The target was a helix-turn-helix protein from Alphaproteobacteria: MSIRTREFDPARYLDNEDAIAAYVSDATESGNAQELAHALGVVARARGISDLSRRTGFTRQTLYKALSGEGNPELETIAKVADALGFRLTLVAKSGESAA

The starting binder was a 122-residue nanobody: EVQLVESGGGLVQPGGSLRLSCAASGFTFSYYWMSWVRQAPGKGLEWIGRINTGGTAFYNPSLKSLVTISRDNSKNTLYLQMNSLRAEDTATYYCARIDFSPEDYGIYRLIWGQGTTVTVSS

In silico complex, binder last:
């Protein structure tokens, strides 16, 4: 069997602020930093990487690496990027599931 | 080698329901986001949705009320539940693994299976 690959841009389906918020929120549910970084990357593409670079002080190359979904982005980088994109990183206690 | 094998397709009457399965092998299933896409005859690919490693799904807004994506990491299996099927849901349905591209951040790179055909007809 031959393996087929195809690129797909999920930003096409993030055409309003509620969809963007849901997308980012869903990415945080796993606790996986790479998933969060990738989701912020989708939002950064939708809103403009140059503006993000200016607001955070990070170079475009630094942002590309941090938001790729691969690697280990520093917490400070993720927090600054999230803030610049209109999000606030918070800790939410797990309800109903945390005792398991 | 990565393998994704869809099953559960077939003929279903309008208004019916169908559950598709996708058996994954050749990689650590629980480490990857997964997706379902479909292609109707003569049309391009339509994204149905994706599911993260923890089982939280995000759907194409136009299909959100008709579909449910789930996964069982212990069985290396991805599922698609479809309800209230109509003739326009006739398509080949593909399971896909999402690889994140470091060069094109925010883009899904889909590695997809062979597909299973769903026909909705009286």
């Amino acid at each position: 069997m031959s393996i087929r690959t195809r690129e797909f841009d999920p930003a096409r389906y993030l055409d309003n602020e509620d969809a963007i918020a849901a997308y980012v929120s869903d990415a945080t549910e796993s606790g996986n930093a790479q998933e969060l970084a990738h989701a912020l990357g989708v939002v950064a593409r939708a809103r403009g990487i140059s503006d993000l670079s200016r607001r955070t002080g990070f170079t475009r190359q630094t942002l590309y690496k941090a938001l790729s979904g691969e690697g280990n982005p520093e917490l400070e980088t993720i927090a600054k990027v999230a803030d610049a994109l209109g999000f606030r990183l918070t800790l939410v206690a797990k309800s109903g599931e945390s005792a398991a | 080698e990565v393998q994704l094998v869809e099953s559960g397709g077939g003929l279903v009457q309008p208004g019916g329901s169908l559950r598709l399965s996708c058996a994954a092998s050749g990689f650590t299933f629980s480490y990857y986001w997964m997706s379902w896409v479909r292609q109707a005859p003569g049309k391009g690919l339509e994204w149905i949705g994706r599911i993260n490693t923890g089982g939280t799904a995000f759907y194409n807004p136009s299909l959100k009320s008709l579909v449910t994506i789930s996964r069982d990491n212990s069985k290396n299996t991805l599922y698609l539940q479809m309800n209230s099927l109509r003739a326009e849901d006739t398509a080949t349905y593909y399971c896909a693994r999402i690889d994140f591209s470091p060069e094109d951040y925010g883009i899904y790179r889909l590695i997809w299976g062979q597909g299973t055909t769903v026909t909705v007809s009286s």

The site comprised a target strand, Arg4 to Phe8, a helical surface including Tyr23, Asp26, His38, Arg45, Tyr64 and Leu67, and adjoining loops. Numbering runs sequentially along each chain and follows no antibody scheme. All structures and effects on binding described here were computed, and none was tested experimentally. Each variant made one replacement in the best design so far, the incumbent, and was compared with it.

The R50Q variant, altered in CDR2, was predicted to bind worse than the starting design. Glutamine kept a polar side chain but gave up the positive charge. Neither design could be placed reliably on the target, so no particular contact could be blamed.

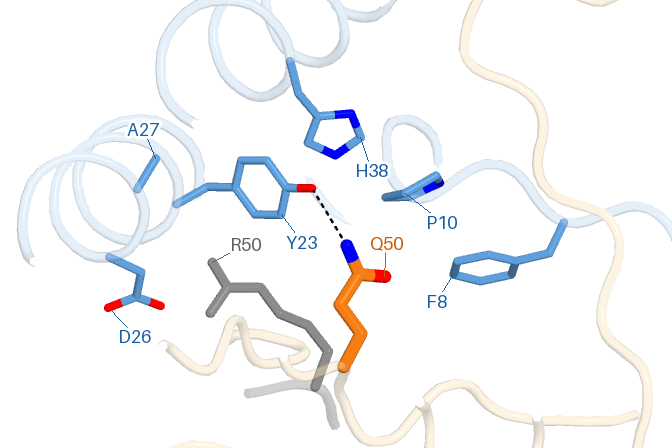
R50Q, with the old side chain in gray, the new in orange, and target residues including Tyr23 and Asp26 in blue. In every panel, a dashed line is a polar contact in that particular model; the description keeps to bonds found in a majority of the models.

Modeling placed F58Y, also in CDR2, below the incumbent. The replacement added only a hydroxyl to the ring, and with the binding geometry still uncertain, its cost went unexplained.

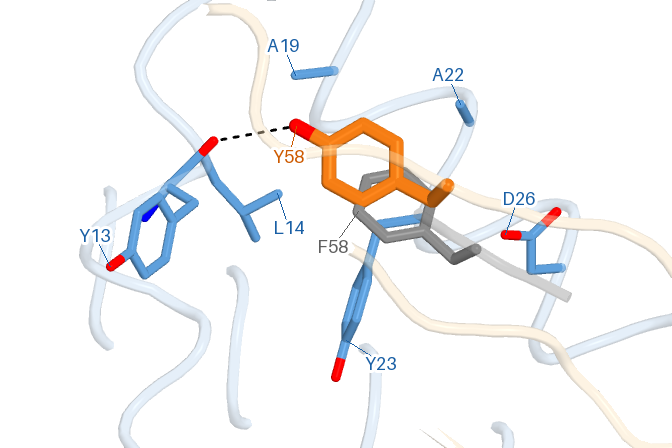
F58Y with target residues Leu14, Ala19, Ala22 and Tyr23.

With L110I, in CDR3, predicted binding worsened. Isoleucine branches closer to the backbone than leucine does, but there was no dependable complex to show whether that mattered.

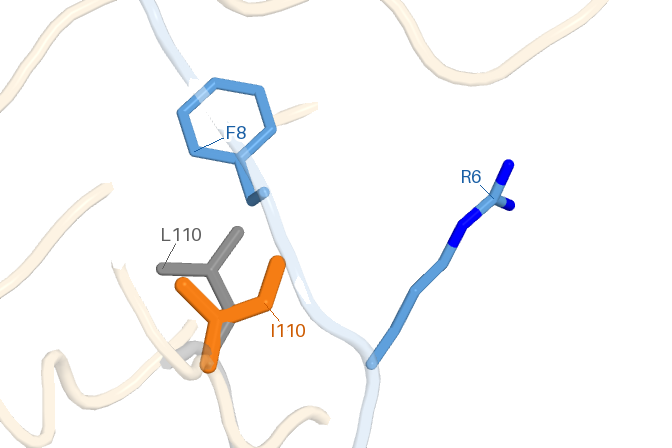
L110I with target Arg6 and Phe8, the old binder laid onto the new pose.

The computed effect of N52D, in CDR2, was to weaken binding. A neutral amide became a negatively charged group of similar size, whose partners on the target could not be established.

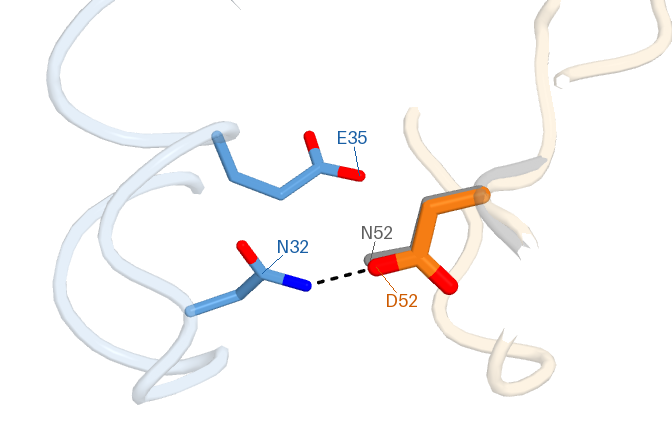
N52D with target Asn32 and Glu35, the old binder superimposed on the new pose.

After Y108H, in CDR3, modeled binding moved downward. Histidine offered a smaller, more polar ring, but the nanobody's placement remained too doubtful for a structural explanation.

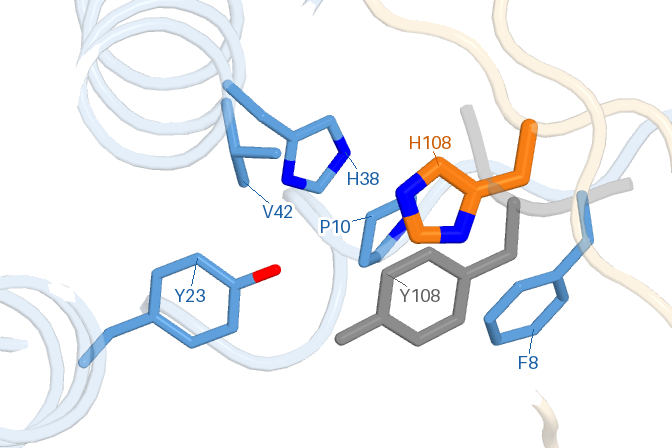
Y108H with target Phe8, Pro10, Tyr23 and His38.

The G54H variant was predicted to bind about as well as the incumbent. Adding a side chain at this CDR2 position did not settle how the proteins met, and glycine was retained.

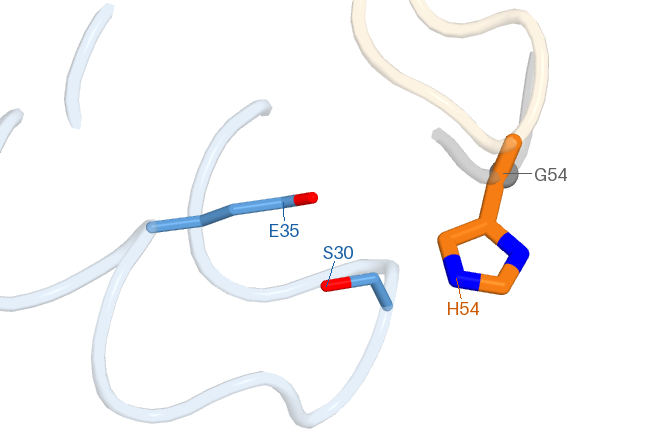
G54H with target Ser30 and Glu35.

The calculations put Y108M level with the incumbent. A flexible, hydrophobic side chain thus seemed tolerated where histidine had not been, although this comparison too was between poorly defined complexes. The starting design stayed in place.

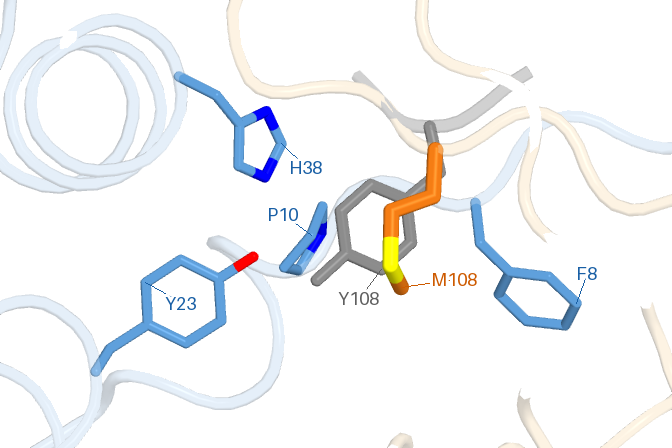
Y108M with target Phe8, Pro10, Tyr23 and His38.

With Y105A, in CDR3, predicted binding improved greatly. The nanobody now took up a well-defined position, with its Ala105 resting against target Tyr64 and Leu67. A methyl group suits close packing against such hydrophobic residues, and the tyrosine had plausibly been too bulky to let the loop settle there. This variant became the incumbent.

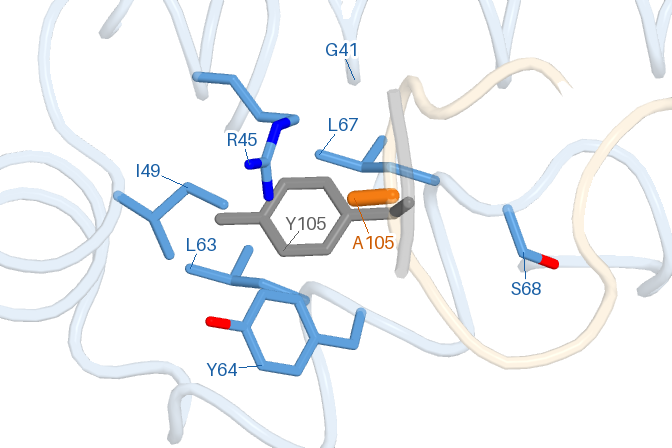
Y105A with target Arg45, Ile49, Tyr64 and Leu67.

The CDR3 replacement I107T weakened modeled binding. Isoleucine had lain against target Glu7, Phe8, Asp9 and Arg45. Threonine kept the backbone hydrogen bond to target His38 but lost the packing on Glu7 and Phe8. Since both side chains are beta-branched, the missing nonpolar surface was the likely cause, and isoleucine stayed.

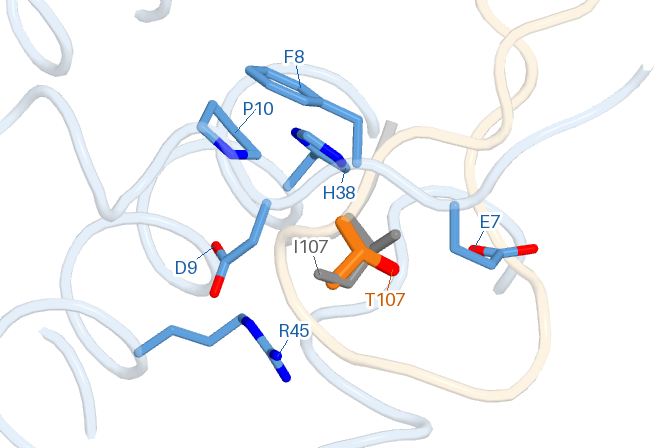
I107T with target Glu7, Phe8, Asp9, His38 and Arg45.

After I111S, at the end of CDR3, predicted binding moved upward. Both side chains only grazed target Ile3, Arg4 and Thr5, but binder Arg109 gained packing against Thr5. A small polar residue may have suited this lightly engaged position and let its neighbors fit the target strand better. Ser111 was carried forward alongside Ala105.

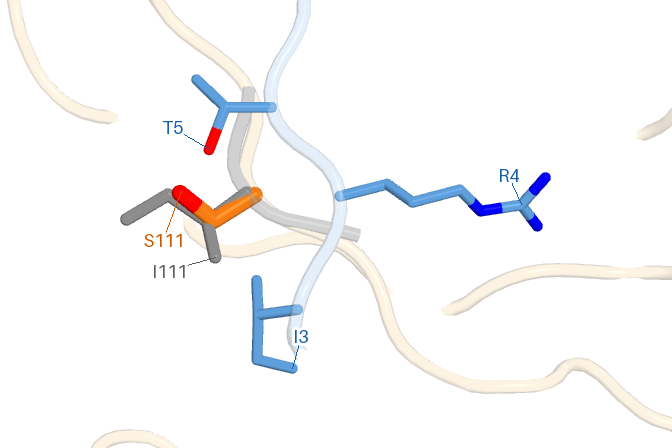
I111S with target Ile3, Arg4 and Thr5.

The F100H variant, changed in CDR3, was predicted to bind far worse. Phenylalanine had packed against target Glu35, His38 and Gly69, whereas with histidine the complex was no longer reliably defined. Despite the polar neighbors, the position appeared to need the larger, more hydrophobic ring.

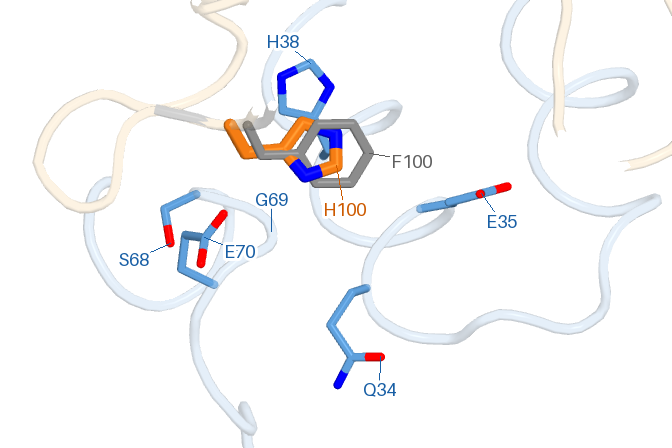
F100H with target Gln34, Glu35, His38 and Gly69.

Modeling placed F58I far below the incumbent. The phenyl ring had covered target Leu14, Ala19, Ala22 and Tyr23, while isoleucine sat against Tyr23, Asp26 and Ala27. Binder Pro61 picked up target Ala19, but binder Trp33 lost target Ala27, and binder Asn52 lost its hydrogen bonds to target Asp26 and Glu29. This suggested that CDR2 had shifted along the helix. Together with the less interpretable F58Y result, it pointed to a preference for a plain phenyl ring.

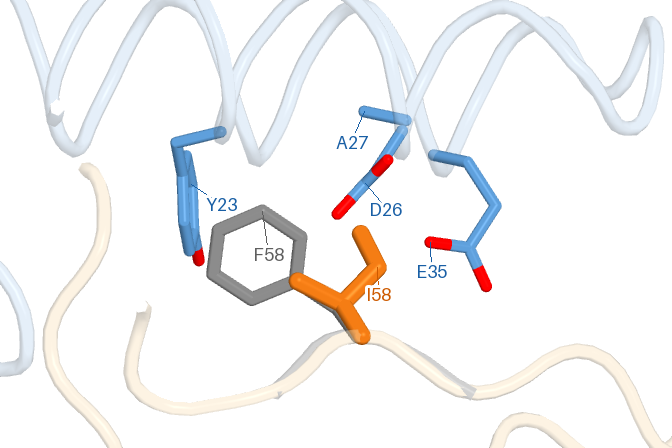
F58I with target Tyr23, Asp26 and Ala27, the old binder laid onto the new pose.

With E103Y, in CDR3, computed binding improved by a wide margin. Direct contacts explained little, as glutamate had merely brushed target Tyr64 and tyrosine scarcely reached target Ser68. Nearby, however, binder Ser101 gained a main-chain hydrogen bond with the backbone of target Gly69. The replacement may have favored a better loop shape, or eased repulsion from the site's acidic residues. Tyr103 joined Ala105 and Ser111 in the incumbent.

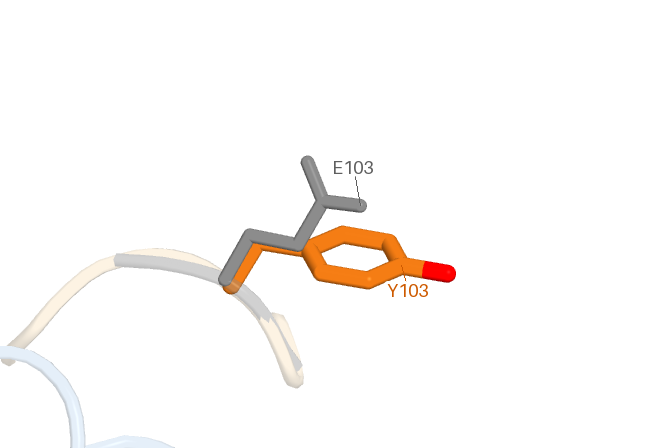
E103Y, with no target residue close enough to be drawn.

The predicted effect of N52Y was to weaken binding sharply. Asparagine had hydrogen-bonded to target Glu29 and the backbone of Asp26, and tyrosine traded those bonds for packing against Asp26, Ala27, Ser30 and Glu35. Binder Trp33 exchanged target Ala27 for His38, binder Thr56 lost its hydrogen bond to target Glu29, and binder Phe100 lost target Glu35. A compact, neutral hydrogen-bond donor seemed to suit this acidic patch, which would also fit the earlier decline with aspartate.

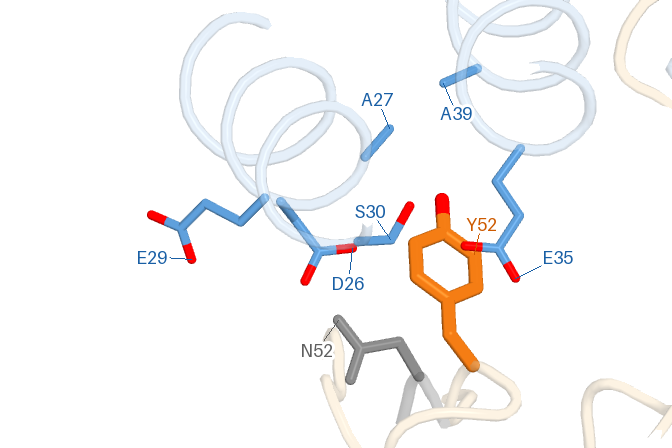
N52Y with target Asp26, Ala27, Glu29, Ser30 and Glu35.

After Y108N, modeled binding moved steeply downward. Asparagine preserved the backbone pairing with target Phe8 and the packing on Phe8 and Pro10. It lost tyrosine's packing and hydrogen bond with target Tyr23, and met His38 through a hydrogen bond instead of packing. The backbone bonds from binder Ser101 to target Gly69 and binder Ile107 to target His38 also disappeared, and new contacts of binder Phe100 with target Glu70 and binder Trp112 with target Thr5 did not compensate. A large, mostly hydrophobic side chain was probably needed, consistent with methionine having held level while histidine fell.

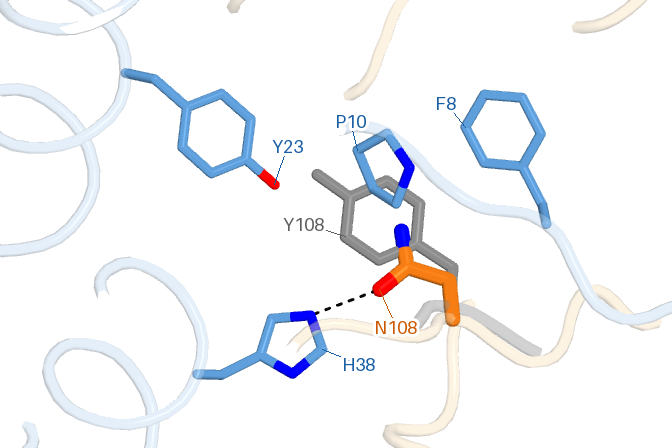
Y108N with target Phe8, Pro10, Tyr23 and His38.

The G106R variant, altered in CDR3, was predicted to bind far worse. Glycine had formed a hydrogen bond with the backbone of target Leu67, and with arginine no trustworthy arrangement of the complex remained. Either crowding or repulsion from target Arg45 could have contributed.

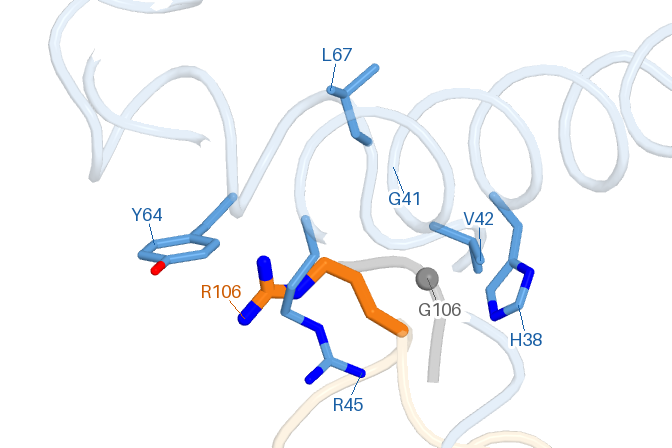
G106R with target Gly41, Val42, Arg45 and Leu67.

The calculations put G106D far below the incumbent. Glycine's backbone pairing with target Leu67 again gave way to an uncertain complex. Because opposite charges fared alike, charge alone was an unlikely explanation. More probably the position lacked room for these side chains, or required a backbone conformation that glycine adopts most easily.

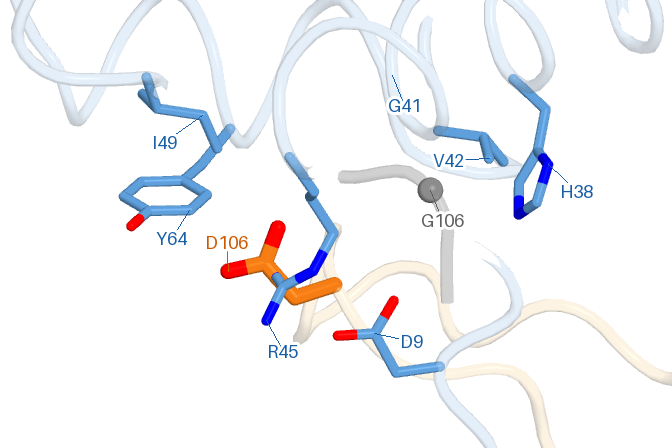
G106D with target His38, Gly41, Val42 and Arg45, the variant laid onto the earlier design's pose.

The best design overall carried E103Y, Y105A and I111S. It had a confidently modeled interface and was predicted to bind far better than the starting nanobody.

Its sequence was: EVQLVESGGGLVQPGGSLRLSCAASGFTFSYYWMSWVRQAPGKGLEWIGRINTGGTAFYNPSLKSLVTISRDNSKNTLYLQMNSLRAEDTATYYCARIDFSPYDAGIYRLSWGQGTTVTVSS

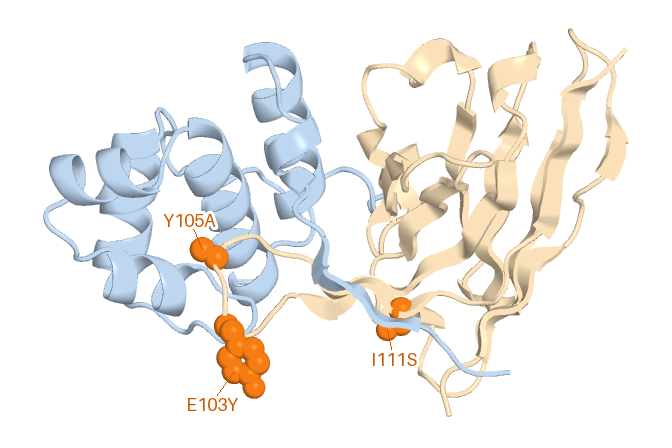
The final complex, with the target in pale blue, the binder in pale orange, and the side chains from E103Y, Y105A and I111S as orange spheres.

The predictions favored a binder that paired its backbone with the target's in two places. Binder Tyr108, Leu110 and Trp112 ran along target Phe8, Arg6 and Arg4, while binder Ser101 and Gly106 bonded to target Gly69 and Leu67. Around these bonds, they favored large, mostly hydrophobic side chains at binder Phe58, Phe100, Ile107 and Tyr108. The target's acidic residues were met by positive charges and hydrogen-bond donors: binder Arg50 and Arg109 formed salt bridges with Asp26 and Glu7, binder Asn52 and Thr56 bonded to Glu29, and binder Trp33 bonded to Glu35.

Within CDR3, the models preferred alanine at 105 and glycine at 106, along with tyrosine at 103 and serine at 111, whose benefits appeared indirect. They disfavored bulk at 105 or 106, smaller and more polar side chains at 100, 107 or 108, and loss of the charge at 50 or the amide at 52. Even conservative replacements at 58 and 110 lowered predicted binding, suggesting that shape mattered there as well as hydrophobicity.